The target was a phosphoadenosine phosphosulphate reductase domain-containing protein from Adineta, possibly one domain of it: MGAVHVFQNSNRTEPMCSKFQPNRNRHHLDKCRFEPLGSVRISQEEINRWNVELHDQSPSEIIRWALSQFGSDEAIVSTSFGPYASVLLRLVTEIDPLISILWVDHGYNRPATYKYAEKLQNLLDLKLHVYSPRLTAARRDALFGPLPIARDNEGALRQFSIAMKLEPFTRAMEDLKPRIWIAGLRQEQNTNRQSLDIVSYDSTFQVLKINPLFYWTDVRMKEYLLQNNLPNELDYFDPAKGDEKRECGLHASWARNAVNKQKTNK

The starting design was an 81-residue minibinder: MFDELMRELERLLDLYDEAREAGDEARMRELARDLQANRKESQEIRLEQGINDIEAKTLMAYVAELLQGEHGDGFGISLFN

Co-folded model of the target and the binder:
């Protein structure tokens, strides 16, 4: 029996919360708050430590680490089937061929994306869960007009994002109830790096989000594709994309395309 | 109580959208603080009471993405990278 359980190792930053500001500063206590993750509790200090430890690990090592936290049956991997999507999908299926893959198909993808998705599903034998909005793209177009949505109509852009992207995602999370959410987010793609890393906690869905490819560059992604003879599909890029600072994740790129088309309609 | 918080969240989003259309950055920052405060309280109540409302979670996820993307605050979601 290791005679003494010293808090210095567990919640290593917990002493900062309890020693410096025991009951005095609400702001200090907010930083030390524990978040639920299934039957356990997770602190921001643990997340910070994991990010330090994982920083130099390979994507495969990061994925194995993530799955060790709860087991692969409580994990999902999300994909857009966008450029380089085969990299993450190959990495995760190589480790667990039965891992659940989540795709939210809003119905406005390019034909090339649908063909790429079919090719990857067959190549990698994906356990694919496809979620779509309750309002089909054709029905939405009939009720609210075709895309694009007017650039200055922020309310319509918000309602589009909610109805066509976020609701089906939320519904999937409620059905699948994961504790681990693996995604393909990369630092090179995200201009607002301050709040994101390999590991983060999402309080809305109470999940540990893992980005195994976070520090990979486009060069490294291309090398992986070539070394593993993996298909890629670039006919996903929106020519107007490139400013993620104003995006609501996956929805901002779509919204900019809608606004650009309306602009040419004058 | 929870329903009132969700109605207030929608009202705040309407005001935020209006401020963005007007280019009023100071009001956007003020509203962003109010949005974050509502989201934090709503999350606490949802967890305490075991509320599992898909529409509410979707709205709160939208707010989280907005705050992360526009103001660099906290834990944003990048849903489909």
């Amino acid at each position: 029996m290791g005679a003494v359980h010293v808090f210095q190792n567990s919640n290593r930053t917990e002493p900062m919360c309890s020693k410096f500001q025991p009951n005095r500063n609400r702001h200090h206590l907010d930083k030390c708050r524990f978040e639920p993750l299934g039957s356990v509790r997770i602190s921001q200090e643990e997340i910070n430590r994991w990010n330090v430890e994982l920083h130099d690990q390979s994507p495969s090592e990061i994925i194995r680490w993530a799955l060790s936290q709860f087991g692969s049956d409580e994990a999902i991997v999300s994909t857009s089937f966008g450029p380089y999507a085969s990299v993450l999908l190959r990495l995760v299926t190589e480790i667990d061929p039965l891992i659940s893959i989540l795709w939210v198909d809003h119905g406005y993808n390019r034909p090339a994306t649908y063909k790429y998705a079919e090719k990857l599903q067959n190549l990698l034998d994906l356990k694919l869960h496809v979620y779509s909005p309750r309002l089909t793209a054709a029905r939405r177009d009939a009720l609210f007009g075709p895309l694009p949505i007017a650039r200055d109509n922020e309310g319509a852009l918000r309602q589009f994002s909610i109805a066509m992207k976020l609701e089906p995602f939320t519904r999937a999370m409620e059905d699948l109830k994961p504790r681990i959410w693996i995604a393909g987010l990369r630092q090179e793609q995200n201009t607002n790096r301050q709040s994101l890393d390999i590991v983060s906690y999402d309080s809305t869905f109470q999940v540990l989000k893992i980005n195994p490819l976070f520090y990979w560059t486009d060069v490294r992604m291309k090398e992986y594709l070539l070394q593993n003879n993996l298909p890629n599909e670039l006919d996903y890029f929106d020519p107007a994309k490139g400013d993620e600072k104003r995006e609501c994740g996956l929805h901002a790129s779509w919204a900019r395309n809608a606004v650009n088309k309306q602009k040419t309609n004058k | 109580m929870f329903d009132e918080l969700m109605r207030e969240l929608e009202r705040l989003l309407d005001l935020y959208d209006e401020a963005r259309e007007a280019g009023d950055e100071a009001r956007m920052r003020e509203l962003a603080r109010d949005l974050q405060a509502n989201r934090k309280e709503s999350q606490e109540i949802r967890l305490e009471q075991g509320i599992n409302d898909i529409e509410a979670k979707t709205l709160m996820a939208y707010v989280a993405e907005l705050l992360q993307g526009e103001h660099g605050d906290g834990f944003g979601i990048s849903l489909f990278n």

At the site, binder helix 1 met target Glu154 and Arg158, helix 2 reached target Ser203 and Thr204, and helix 3 lay along target Leu166, Thr170 and Glu174. The binder's tail rested against target Phe169 and Trp181. All structures and binding effects here were computed, not observed. Each variant was compared with the reference, the best design so far, and edited positions always belong to the binder.

## Variant 1

Asp17→Asn + Phe80→Thr was expected to reduce affinity. Neutral Asn17 still touched target Glu154 but lost the salt bridge to target Arg158. In the tail, Phe80 had packed against target Phe169 and Leu250, whereas small, polar threonine found no steady partner. Either loss could have mattered.

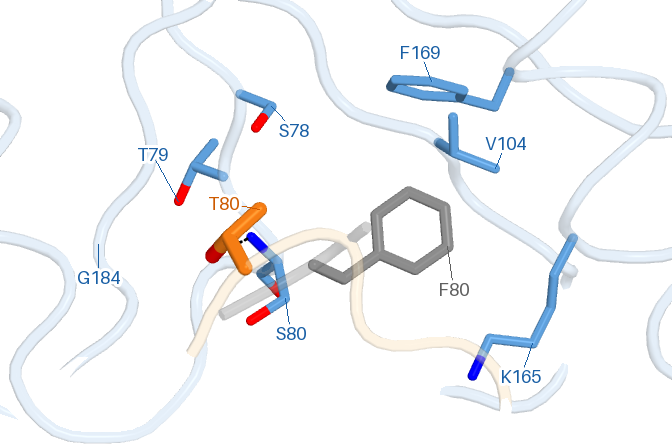
Phe80→Thr near target Val104, Lys165 and Phe169, with the old side chain gray, the new one orange and target residues blue. The close-ups each come from a single predicted structure, whose polar contacts are dashed; the discussion ignores those that don't recur across predictions.

## Variant 2

A large drop in affinity was expected from Asp14→Thr + Thr58→Leu + Asn81→Lys. No reliable binding arrangement emerged, leaving the cause uncertain. Threonine could not reproduce Asp14's salt bridge to target Arg158, nor leucine Thr58's hydrogen bond to target Thr170. Asn81 had rested on target Leu185.

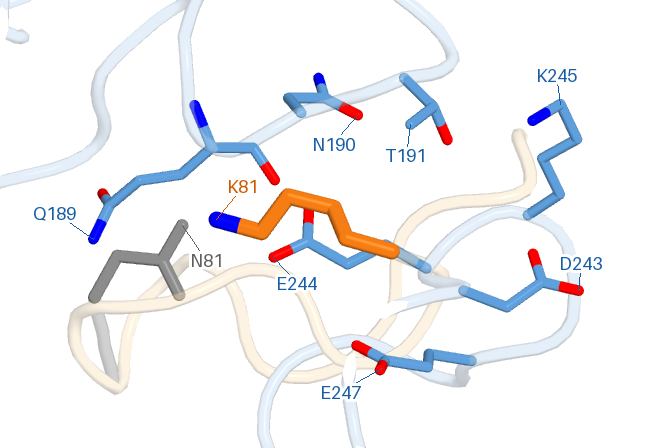
Asn81→Lys, overlaid on the earlier pose, near target Gln189, Lys245 and Glu247.

## Variant 3

Arg20→Lys + Glu70→Asp was expected to enhance affinity and became the reference. Lys20 preserved the packing and salt bridge with target Glu154, though it approached the like charge of target Arg246. Position 70 had no steady partner before or after. The binder shifted, but these contacts did not explain the gain.

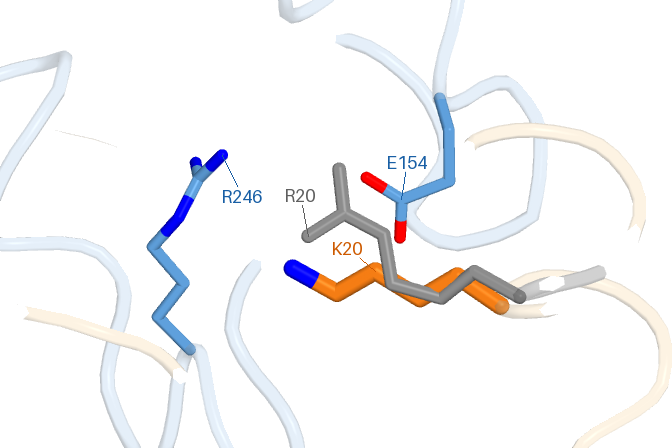
Arg20→Lys with target Glu154 and Arg246.

## Variant 4

With Leu13→Val + Glu44→Asp + Phe80→Leu, affinity was expected to fall. Val13 still packed against target Arg158, and position 44 remained without steady contact. Phe80, which in this reference lay against target Val104 and Lys165, gave way to a leucine with only a backbone hydrogen bond to target Ser80. The broad aromatic ring may have filled this spot better.

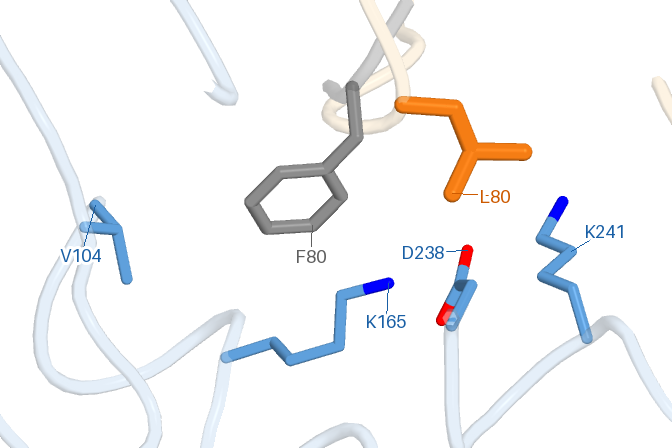
Phe80→Leu near target Val104 and Lys165.

## Variant 5

Leu13→Gln + Ile77→Glu was expected to reduce affinity sharply, and the complex could not be modelled with confidence. Leu13 had packed against target Arg158, and Ile77 against target Asp202 and Lys209. Both edits made a nonpolar contact residue polar, and glutamate may also have been repelled by that aspartate.

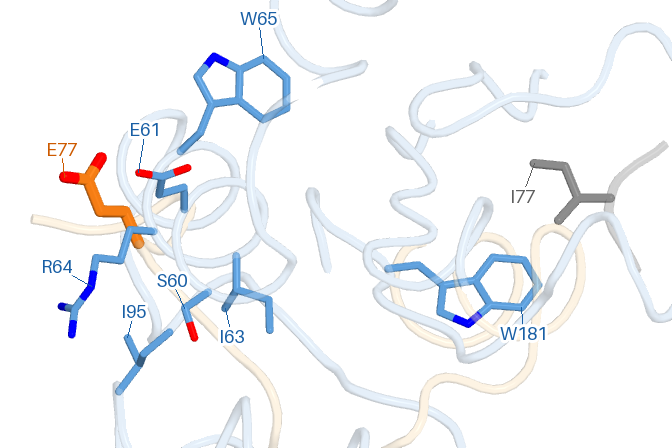
Ile77→Glu, overlaid on the earlier pose, near target Arg64, Trp65 and Trp181.

## Variant 6

Leu13→Gln + Leu79→Trp was expected to reduce affinity greatly, again without a dependable pose. Leu79 had nestled against target Leu166, Phe169 and Trp181, where tryptophan may have been too bulky. However, Gln13 was shared with variant 5 and could have accounted for both results.

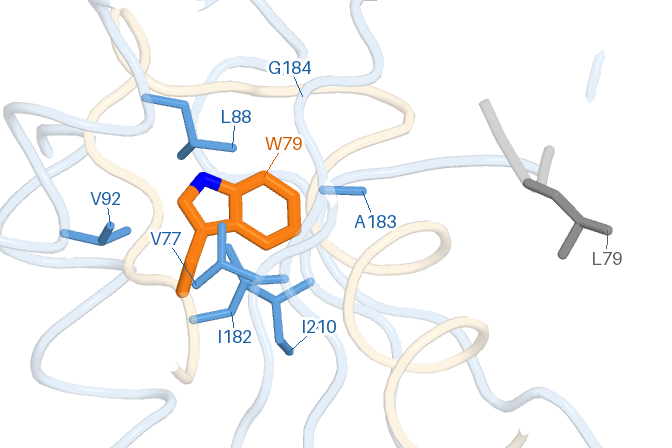
Leu79→Trp, overlaid on the earlier pose, near target Val77, Leu88 and Ile182.

## Variant 7

Asn52→Ser + Gln68→Tyr + Ser78→Pro left expected affinity about the same, so the reference stayed. Ser52 only grazed target Glu174, to which Asn52 had hydrogen-bonded. Position 68 exchanged a backbone hydrogen bond to target Asn192 for a faint touch on target Ser195. Pro78 lost the backbone bond to target Lys209 and found no replacement. These bonds seemed dispensable here.

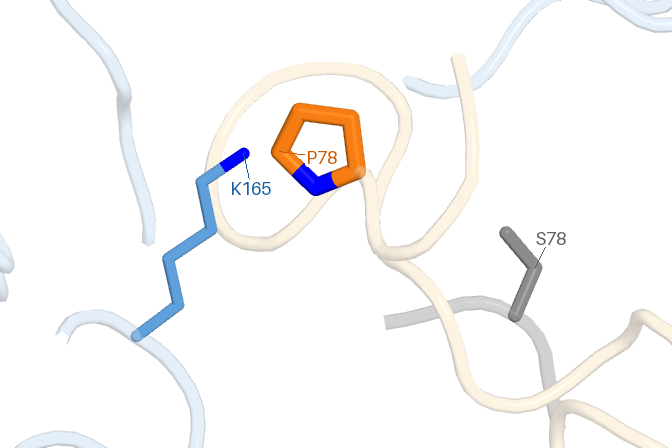
Ser78→Pro near target Lys165, with the old binder overlaid on the new pose.

## Variant 8

Little change in affinity was expected from Lys40→Arg + Ile54→Leu + Lys57→Arg, and the edits were not kept. Position 40 made no steady contact either way. Leu54 still packed against target Thr170, but no longer target Glu174. Arg57 lost lysine's packing yet retained the salt bridge to that glutamate, suggesting that either positive side chain could serve.

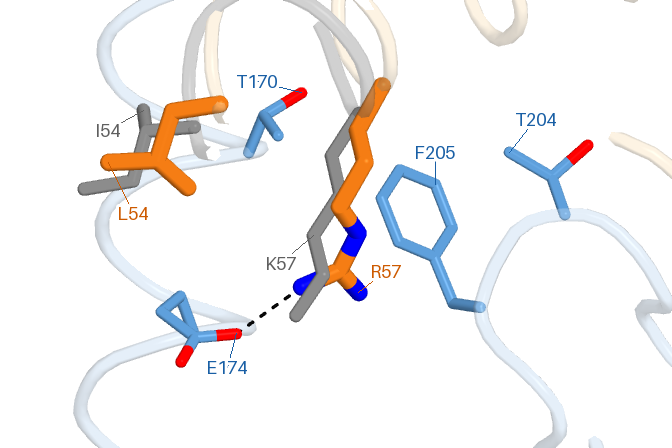
Lys57→Arg + Ile54→Leu with target Thr170, Glu174 and Thr204.

## Variant 9

Lys20→Arg + Glu21→Arg + Gly74→Pro was expected to reduce affinity. The salt bridge to target Glu154 passed from position 20 to Arg21, which lost Glu21's packing and its hydrogen bond to that residue's backbone. Pro74 only brushed target Ser161, losing glycine's backbone bond to target Ser195. More positive charge beside an acidic patch apparently did not compensate.

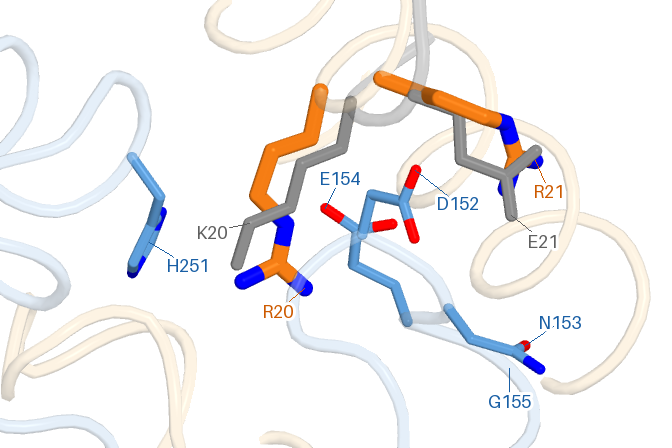
Lys20→Arg + Glu21→Arg near target Asp152, Asn153 and Glu154.

## Variant 10

Enhanced affinity was expected from Gln43→Asp + Ser78→Pro + Leu79→Ile, which became the reference. Gln43 had engaged target Ser203, while Asp43 hydrogen-bonded to both target Ser203 and Thr204, whose hydroxyls suit a carboxylate. Binder Arg39 gained a salt bridge to target Asp202.

In the tail, Pro78 gave up the bond to target Lys209 and took over Leu79's place against target Leu166, Phe169 and Trp181. Ile79 moved to target Val104 and formed a backbone bond with target Ser80. Since Pro78 had found no partner in variant 7, its role probably depended on the accompanying edits.

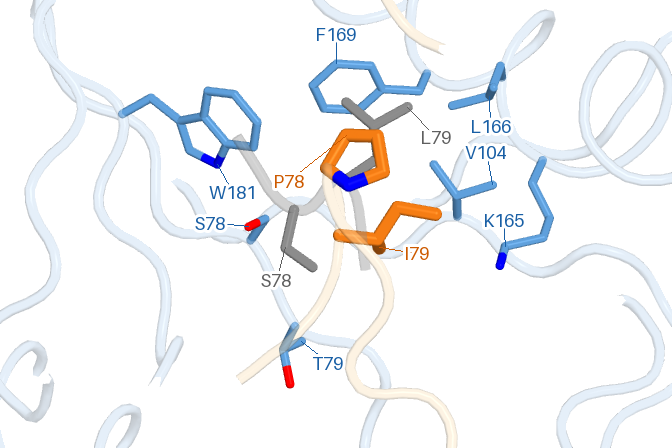
Leu79→Ile + Ser78→Pro near target Val104, Phe169 and Trp181, with the old binder overlaid on the new pose.

## Variant 11

Leu47→Glu + Thr58→Ser + Asp73→Pro was expected to reduce affinity. Position 47 traded packing on target Pro36 for a salt bridge to target Arg41, and Ser58 kept threonine's contacts. Pro73 packed against target Phe169 and Trp181, where aspartate had made only marginal contacts elsewhere. The binder shifted, however, breaking Arg39's bridge to target Asp202 and Asp43's bond to the backbone of target Thr204, which perhaps outweighed the additions.

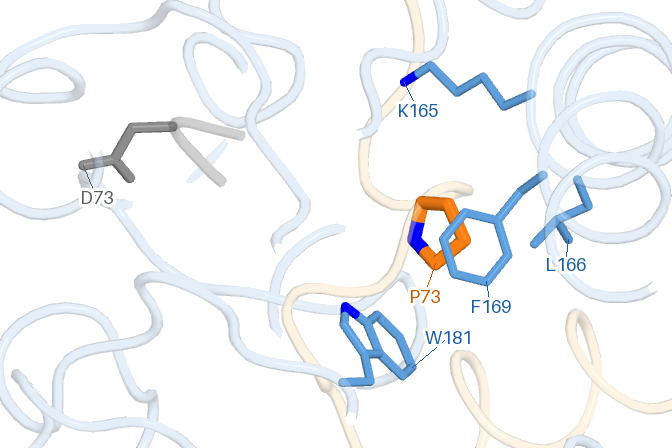
Asp73→Pro near target Phe169 and Trp181, with the old binder overlaid on the new pose.

## Variant 12

Gln68→Tyr + Gly69→Asp + His71→Phe was expected to enhance affinity and was carried forward. Tyr68 kept the packing on target Leu196 but lost a backbone bond to target Arg193. Gly69 and His71 had only skimmed the target. Phe71 made no steady contact, while Asp69 formed a salt bridge with target Lys241. That charge pair was a plausible contributor, though never tested alone.

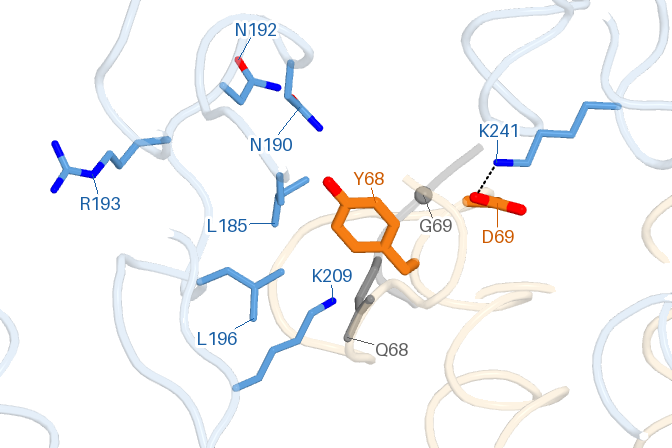
Gln68→Tyr + Gly69→Asp near target Arg193, Leu196 and Lys241.

## Variant 13

For Asn52→Ser + Asp73→Pro + Asn81→Asp, expected affinity was essentially unchanged, and the reference stood. Position 52 lost its faint contact with target Glu174. Pro73, replacing a loosely engaged aspartate, packed against target Asn192 and Leu196 and made a backbone bond to target Ser195. Asp81 lost the packing on target Leu185, so gains and losses may have cancelled.

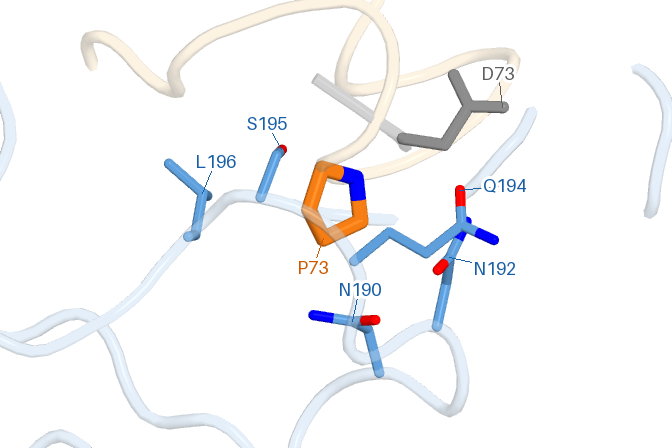
Asp73→Pro with target Asn192, Ser195 and Leu196.

## Variant 14

Reduced affinity was expected from Asn52→Ser + Thr58→Ser + Asn81→Asp. Ser52 gained a hydrogen bond to target Glu174, and Asp81 bonded to the backbone of target Gly184 and Leu185. Ser58 kept its bond to target Thr170 but lost packing on target Glu167, while binder Glu10 lost a salt bridge to target Arg158. Ser58 also appeared in variant 11, hinting that threonine's methyl group mattered.

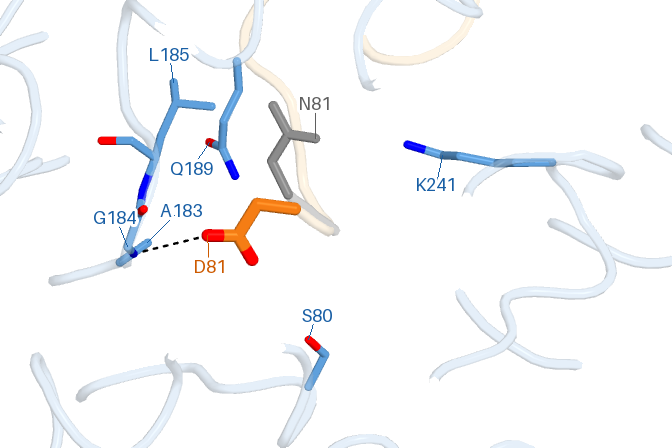
Asn81→Asp with target Gly184 and Leu185.

## What the target wants

The best design was variant 12, which included the edits of variants 3 and 10 and was expected to bind far more strongly than the start: MFDELMRELERLLDLYDEAKEAGDEARMRELARDLQANRKESDEIRLEQGINDIEAKTLMAYVAELLYDDFGDGFGIPIFN

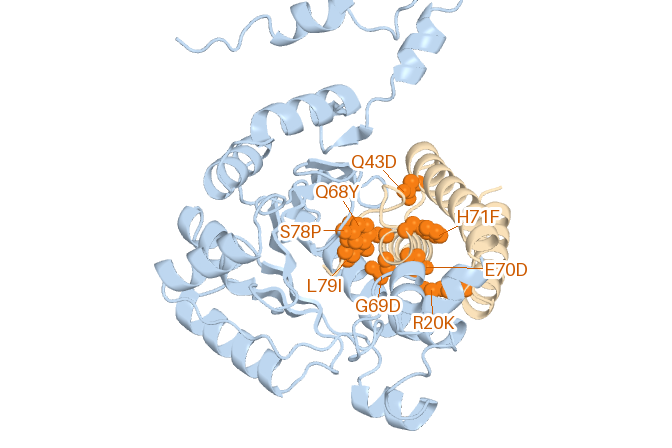
The final complex, with the target pale blue, the binder pale orange and side chains that differ from the start as orange spheres.

Because edits came in groups, individual preferences remained inferences. On binder helix 1, the predictions favored acidic residues at 10, 14 and 17 around target Arg158, with nonpolar Leu13 beside them, and Lys20 and Glu21 against target Glu154. On helix 2, they favored Arg39 facing target Asp202, and Asp43 accepting hydrogen bonds from target Ser203 and Thr204.

Along helix 3, they favored a positive charge at 57 for target Glu174, Thr58 for target Thr170, and Asp69 for target Lys241, while the unedited Tyr62 covered target Ile162 and Leu166. The tail was best nonpolar, with Ile77 and Pro78 leading to Ile79 and aromatic Phe80 around target Phe169.

The predictions argued against groups of edits that removed the acids facing target Arg158, made binder position 13 or 77 polar, put tryptophan at 79, shrank Phe80 or replaced Thr58.